The target was GltC, a helix-turn-helix transcriptional regulator from Actinomycetes; the sequence used may represent a single domain.

Target sequence: MDQWTSHLAPQLRALVELSAHDGHMTQAALALDIPQSSMSRRIHALQTALGVPLLIHDGRTVRLTPEARRLAARARDPLAELDRTLAELTGDADPEHGTVRFGFPLTMGSGHIPDLLAAFRHRHPGIRVLLKQAHGTQLGAELMTGHLDLAVVIPAPERLHHTPIGIQQIQVAVPAGHRLAAAAELRLDELAAETFIANPPSYNLRQLTETWCREAGYTPNIAIEVTEFGTIRELISRGLGIALLPHDDRTLPGICEIPLAGRGRHRSIALAWGTTTRAAPTRRLNDFLLQHFSPTAVNSGETRDA

Starting minibinder, 63 residues: SSSAKLMRIWEALILAKVLLGFLDDLAADNDDDDGSAAMEAARERLRRDIRRLTEEFRREMRQ

Co-folded model of the target and the binder:
Amino acid sequence: MDQWTSHLAPQLRALVELSAHDGHMTQAALALDIPQSSMSRRIHALQTALGVPLLIHDGRTVRLTPEARRLAARARDPLAELDRTLAELTGDADPEHGTVRFGFPLTMGSGHIPDLLAAFRHRHPGIRVLLKQAHGTQLGAELMTGHLDLAVVIPAPERLHHTPIGIQQIQVAVPAGHRLAAAAELRLDELAAETFIANPPSYNLRQLTETWCREAGYTPNIAIEVTEFGTIRELISRGLGIALLPHDDRTLPGICEIPLAGRGRHRSIALAWGTTTRAAPTRRLNDFLLQHFSPTAVNSGETRDA
Amino acid sequence: SSSAKLMRIWEALILAKVLLGFLDDLAADNDDDDGSAAMEAARERLRRDIRRLTEEFRREMRQ
Repeated sequence: MDQWTSHLAPQLRALVELSAHDGHMTQAALALDIPQSSMSRRIHALQTALGVPLLIHDGRTVRLTPEARRLAARARDPLAELDRTLAELTGDADPEHGTVRFGFPLTMGSGHIPDLLAAFRHRHPGIRVLLKQAHGTQLGAELMTGHLDLAVVIPAPERLHHTPIGIQQIQVAVPAGHRLAAAAELRLDELAAETFIANPPSYNLRQLTETWCREAGYTPNIAIEVTEFGTIRELISRGLGIALLPHDDRTLPGICEIPLAGRGRHRSIALAWGTTTRAAPTRRLNDFLLQHFSPTAVNSGETRDA
Repeated sequence: SSSAKLMRIWEALILAKVLLGFLDDLAADNDDDDGSAAMEAARERLRRDIRRLTEEFRREMRQ
């Protein structure tokens, strides 16, 4: 086998990963589980091998050239198809054995998804499911790079294959002793004076909170930023603020969840994947989830986008 | 084994074709400029590799 051609595969995969991270070397290197210096060497080796500039050095920053972005876009689907074909050949030889790298959102770590995974494992004991929880941007990126085979995502990304599977209702979480805790439902304009606890700005739920509050005539006062949803609920239970959160089947003592008035107070849930063809174990998990996932249309009748 | 060798050849073919197609597109975008000598050398190398790997694949399929 020609050494030049075989050395280009890791270099091209590194470029695809770097492109998925907008040229951020450290983040891309972490995603590949390699040192940042190794990531840099792979990209420079590819640039030298092709005779085409792939990186622009602008003082202390590094950016992808337009040529690098074109190459990464061109390589993404063929590399994913190659990986899928190899997995299918392995799956065809033994379709009841294999590994599925499955991602799901941080907001779905209790209840329905874990129950479904337990049932799937019972029915398909030869298929290992490797789990990752992350926020939607990271899940989408890992599907595009092939680090995940399948994920539940909220909302469905336009650049990935996906099938809608339901909706996630968003409610107001308040301390149990809060003056609004007894309300049957709340309008967003009733929350204008409240102190909010929210995710960092890159999270979809943070952006949704800000959008809905702005539509109701105000900018929410976000006093605390937290990435972990269990921690958000613990802070609410201690009276430190309120939040817009999806329903959680595990209700902590000291919190009340109250429906939001109006239509469209939900997020679309989709099952997503990054490749055109999927290995047999991945298809089995996909079909199982499509068959058994129950859309959460608790405030039925008025649900849209589902 | 025969199957493993076929898969390695096929992987190399896919990679070489992706890279050559990309470089051909860049060359077409710049008709009045021949591009760098390194880019032209890479295109020529990829053409040779594709021909060689295609022939190797055909030989392996006959076995």

The site was a largely helical target surface, with nonpolar residues such as Trp4, Leu12, Leu50 and Leu82 alongside the charged Asp2, Arg13, Glu67, Arg70 and Arg74. Two binder helices lay against it. All structures and binding effects were computational predictions rather than measurements. Each candidate was built on and compared with the incumbent, the best design up to that point.

## Candidate 1: L23W

The L23W mutant was predicted to bind far less avidly than the starting design. Binder Leu23 had rested on target Leu50, and tryptophan also reached Val52. Although new contacts formed elsewhere, binder Leu19 lost target Leu8, Leu12 and Leu50, suggesting that the bulky indole disturbed neighboring packing.

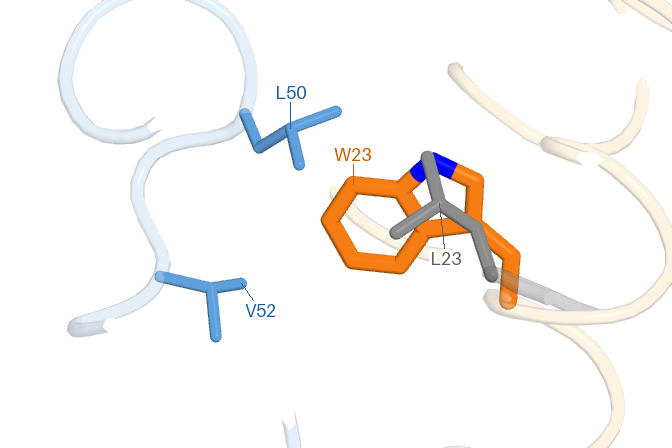
L23W near target Leu50 and Val52, with the old side chain gray, the new one orange and target residues blue. Here and below, any dashes link polar atoms that lie close in one sampled model; the discussion ignores those that don't recur across predictions.

## Candidate 2: D29E

The D29E variant engaged the target more strongly in the prediction and became the incumbent. Both acids formed a salt bridge with target Arg70, but the longer glutamate may have reached it more comfortably. Binder Glu11 and Asp49 also gained contacts with target Ala9 and Thr5, respectively.

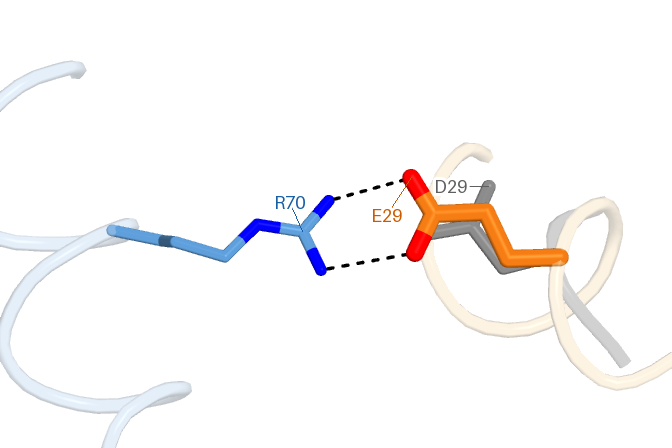
D29E beside target Arg70.

## Candidate 3: R45Q

With R45Q, the complex was expected to form about as readily, so the incumbent stayed. Glutamine kept the arginine's packing against target Trp4 but gave up its salt bridge to target Asp2, which apparently contributed little.

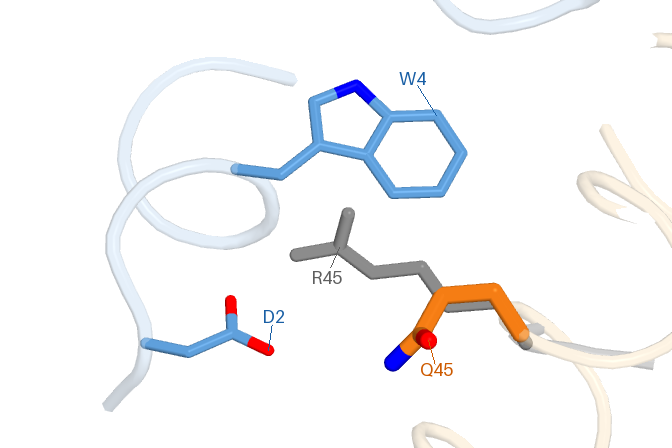
R45Q with target Asp2 and Trp4.

## Candidate 4: A4M+L19V

A4M+L19V improved predicted affinity, and both changes were carried forward. Binder Ala4 had made no steady contact, whereas the long, flexible methionine reached target Leu86 and Thr90. The smaller Val19 kept target Leu12 and Leu50 but released Leu8 and Leu71, while binder Met7 gained target Leu82. Broader nonpolar coverage may have helped, but neither change was tested alone.

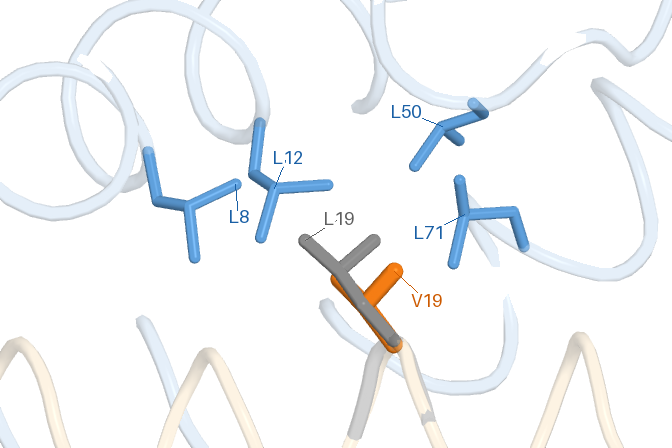
L19V among target Leu8, Leu12, Leu50 and Leu71, with the old binder laid onto the new pose.

## Candidate 5: W10H+N30Y

W10H+N30Y did essentially nothing to computed binding and was not retained. At binder position 10, both rings merely grazed target Leu82. In the binder's loop, Asn30 had lacked a steady contact, and tyrosine only brushed target Glu67. Both positions appeared peripheral.

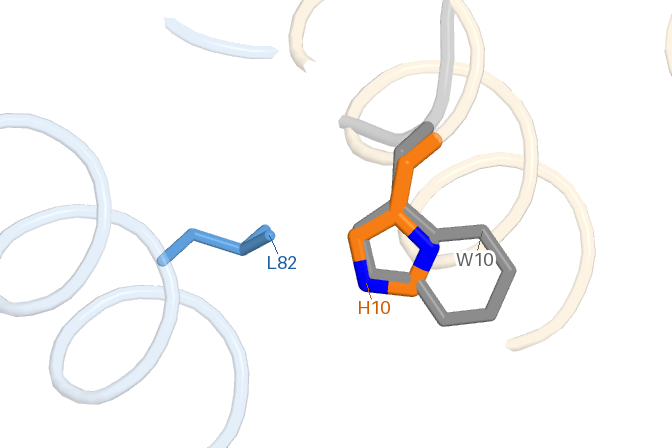
W10H near target Leu82.

## Candidate 6: D25L+L26Q

The D25L+L26Q mutant was expected to bind less avidly than the incumbent. Leucine could not replace the salt bridge from binder Asp25 to target Arg74. Gln26 traded packing on target Val52 and Glu67 for a hydrogen bond to Arg70, whose salt bridge with binder Glu29 disappeared. Losing both ion pairs plausibly contributed, though the two changes could not be judged separately.

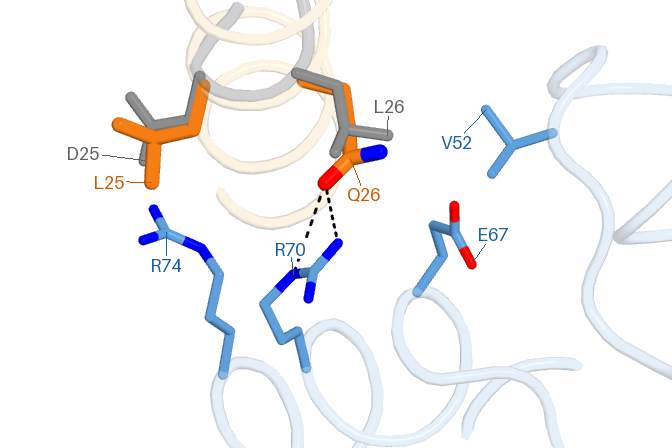
D25L+L26Q with target Val52, Glu67, Arg70 and Arg74.

## Candidate 7: L15F

In the model, the L15F variant engaged the target far less strongly. Binder Leu15 sat among target Leu8, Ala9, Leu12, Leu79 and Leu82; phenylalanine kept these neighbors and added Arg13. Binder Met4 lost target Leu86, and binder Met7 lost target Leu82. The rigid ring was probably too large for this pocket.

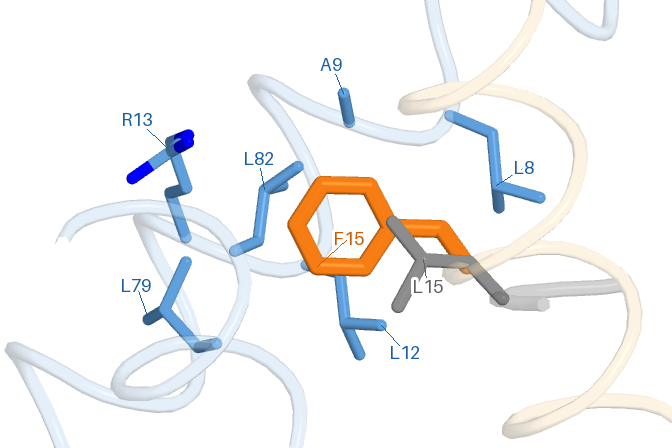
L15F among target Leu8, Ala9, Leu12, Arg13, Leu79 and Leu82.

## Candidate 8: F22N+A42T

With F22N+A42T, the complex was predicted to form much less readily. Binder Phe22 had spanned target Glu67, Arg70, Leu71 and Arg74; asparagine kept only the last two, hydrogen bonding to Arg74. Binder Thr42 stayed on target Leu50 and added hydrogen bonds to the Ala49 and Leu50 backbone, while binder Val19 lost that leucine. Either the missing ring or crowding at position 42 could have outweighed the new bonds.

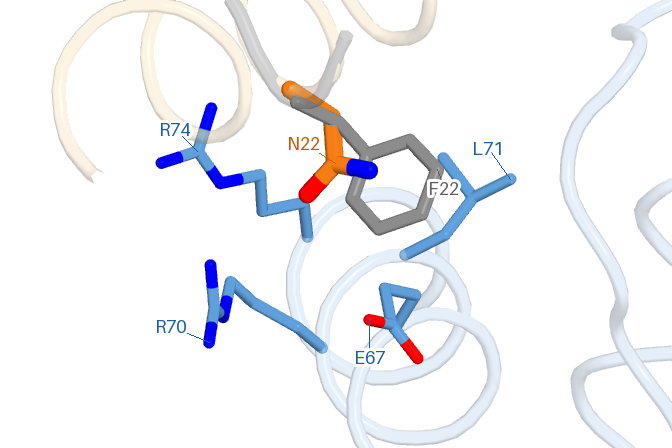
F22N with target Glu67, Arg70, Leu71 and Arg74.

## Candidate 9: R45Q+R58E

R45Q+R58E left predicted affinity about as it was, and the incumbent remained. Binder Arg45, by now lacking its salt bridge, lay against target Trp4, as did glutamine. Binder position 58 had no steady target contact with either charge, which probably explained its tolerance.

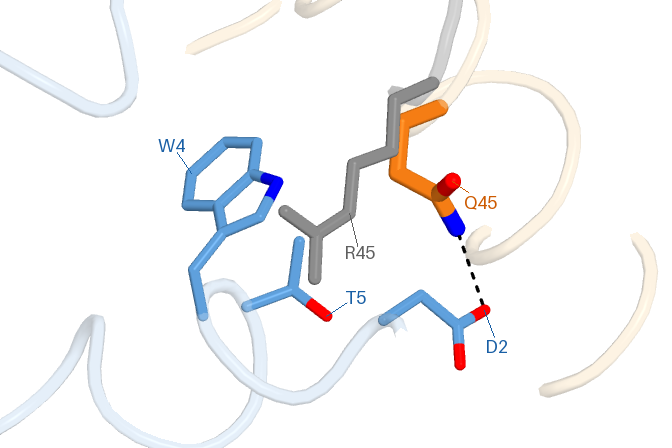
R45Q near target Asp2, Trp4 and Thr5.

## Candidate 10: R45Q

R45Q alone, on the current incumbent, had essentially no effect on computed binding and was set aside. Glutamine only skimmed target Trp4 and Thr5, so arginine's firmer packing on Trp4 seemed dispensable.

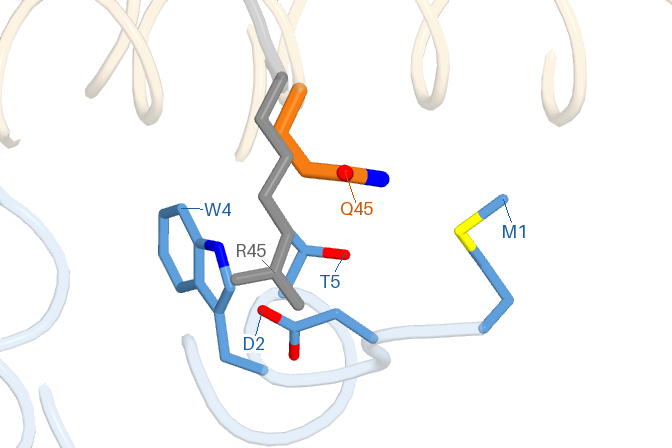
R45Q near target Met1, Asp2, Trp4 and Thr5.

## Candidate 11: D49E

The D49E mutant was predicted to bind much as the incumbent did and was not adopted. Glutamate preserved the aspartate's contact with target Thr5 and added a hydrogen bond to it. Such a bond may gain little when water offers an alternative partner.

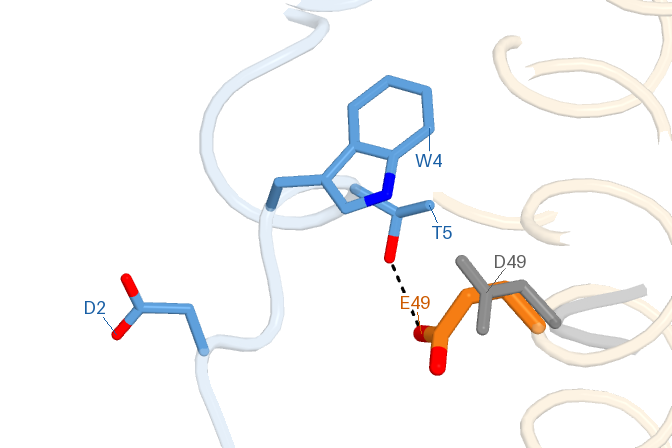
D49E with target Asp2, Trp4 and Thr5.

## Candidate 12: L15V+D49L

The L15V+D49L variant engaged the modelled target about as strongly as the incumbent, which was kept. Binder Val15 held target Leu8, Ala9 and Leu12 but no longer reached Leu79 or Leu82. Binder Leu49 exchanged packing on target Thr5 for glancing contact with Trp4 and Thr5. Binder Met4 and Met7 lost contacts, as with L15F, so those losses alone did not explain that earlier decline. The pocket seemed to tolerate underfilling better than overfilling.

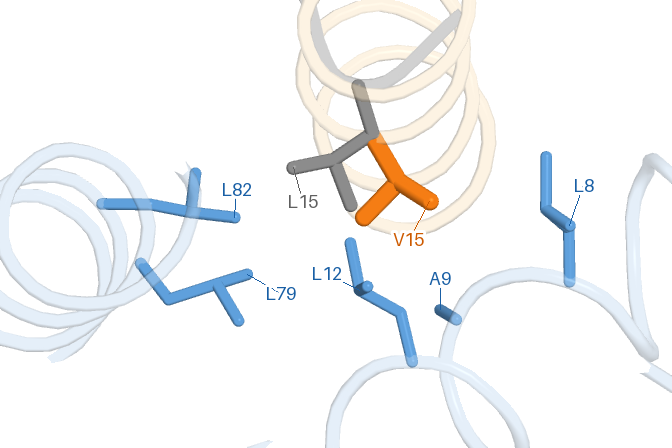
L15V with target Leu8, Ala9, Leu12, Leu79 and Leu82.

## Candidate 13: L26I

With L26I, the complex was expected to form about as readily, and leucine was retained. Isoleucine, similar in size and hydrophobicity, packed against the same target residues, Val52 and Glu67.

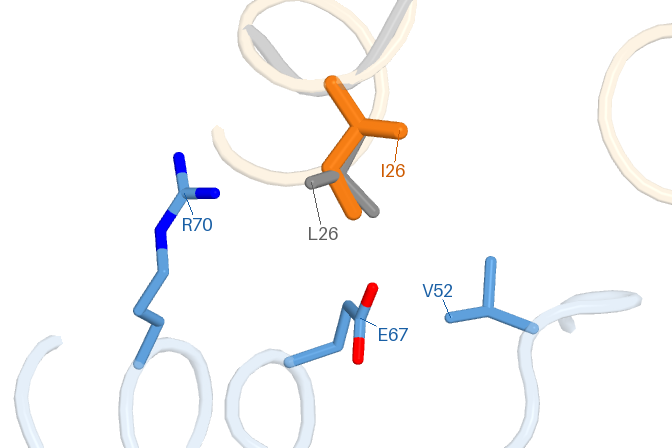
L26I near target Val52, Glu67 and Arg70.

## Candidate 14: V18I+L46F

V18I+L46F weakened predicted affinity. Binder Ile18 kept target Arg74 and Pro78 but lost Ala75, while binder Phe46 extended from target Trp4 to Leu50. Nearby, binder Arg45 left Trp4 and hydrogen bonded to the target Ala49 backbone. Either enlargement may have disturbed a close fit.

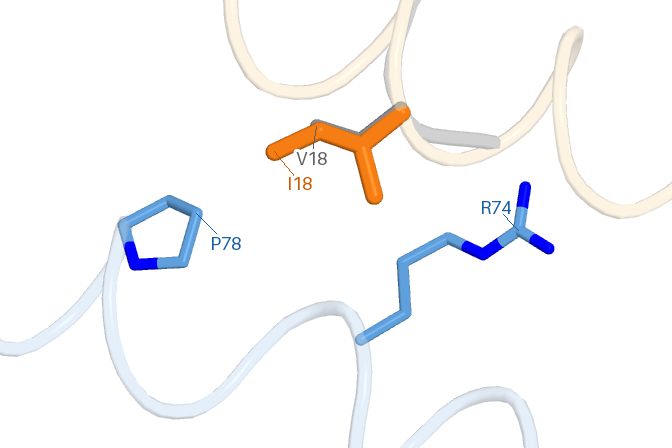
V18I beside target Arg74 and Pro78, with the old binder laid onto the new pose.

## Candidate 15: A42W

A42W sharply reduced computed binding. Binder Ala42 had sat against target Leu50, and tryptophan additionally reached Trp4. However, binder Val19, Phe22 and Met39 lost target Leu50, Arg70 and Val52, respectively, suggesting that the indole wedged the surfaces apart.

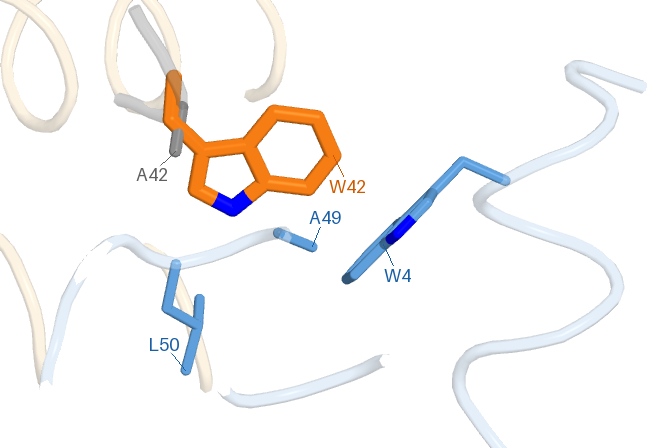
A42W with target Trp4, Ala49 and Leu50.

## Candidate 16: S3M+F22A

The S3M+F22A mutant was predicted to bind far less avidly. Binder Ser3 had touched target Leu89, whereas methionine found no steady partner. Binder Ala22 only grazed target Leu71 and Arg74, losing Glu67 and Arg70. Together with candidate 8, this pointed to a need for the ring, although both candidates carried a second change.

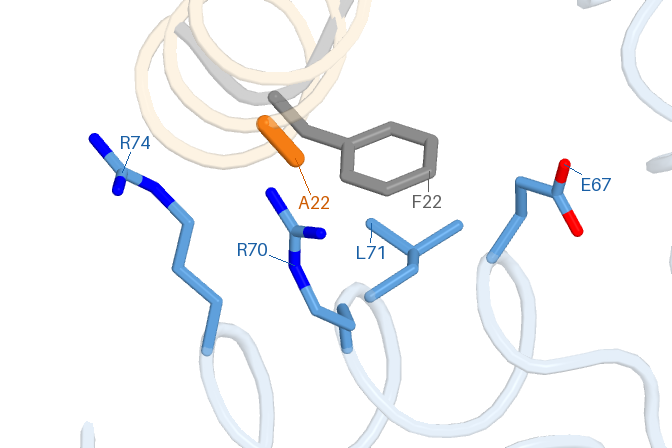
F22A with target Glu67, Arg70, Leu71 and Arg74.

## Candidate 17: F22Y+L26K

The F22Y+L26K variant engaged the target less strongly in the prediction. Binder Tyr22 kept the ring's packing on target Arg70, Leu71 and Arg74 and hydrogen bonded to the Glu67 backbone. Binder Lys26 stayed on target Val52 and formed a salt bridge with Glu67, but brought its positive charge close to Arg70. That repulsion, or the cost of partly burying new polar groups, may have been responsible.

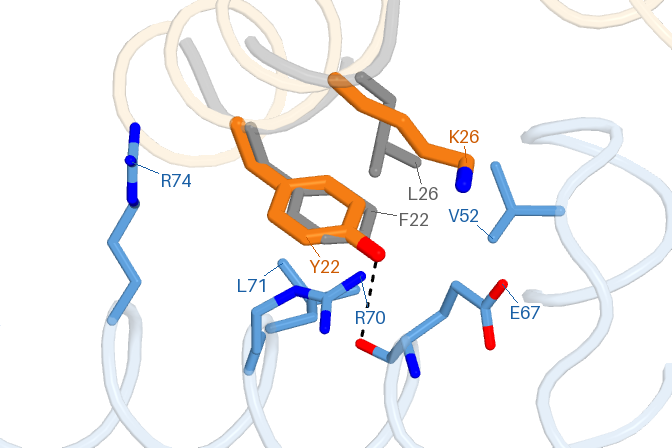
F22Y+L26K with target Val52, Glu67, Arg70, Leu71 and Arg74.

## Final design and target preferences

The best design was candidate 4, carrying A4M+L19V+D29E, and it was predicted to bind far better than the starting design, with a confidently modelled interface.

Final sequence: SSSMKLMRIWEALILAKVVLGFLDDLAAENDDDDGSAAMEAARERLRRDIRRLTEEFRREMRQ

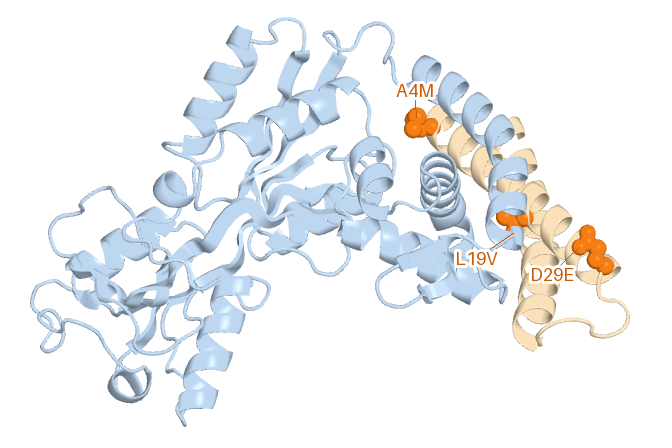
The final complex, with the target pale blue, the binder pale orange and side chains differing from the start as orange spheres.

The predictions favored a closely fitted nonpolar face on the binder's first helix. Binder Met4 and Met7 covered the target surface around Leu86, while aliphatic side chains of modest size at 15, 18 and 19 met the stretch from target Pro78 to Leu12 and Leu50. Phenylalanine appeared best at binder position 22, over target Leu71 and the flanking arginines, with leucine or isoleucine at 26 against target Val52. Acidic partners for target Arg74 and Arg70 were favored, with aspartate at binder position 25 and glutamate at 29.

The predictions most clearly disfavored large aromatics at binder positions 15, 23 and 42, even when these touched more target residues. Combinations that removed the ring at 22 or placed a polar residue at 26 also fared worse. Binder positions 10, 30, 45, 49 and 58 tolerated the changes tried but offered no predicted gain.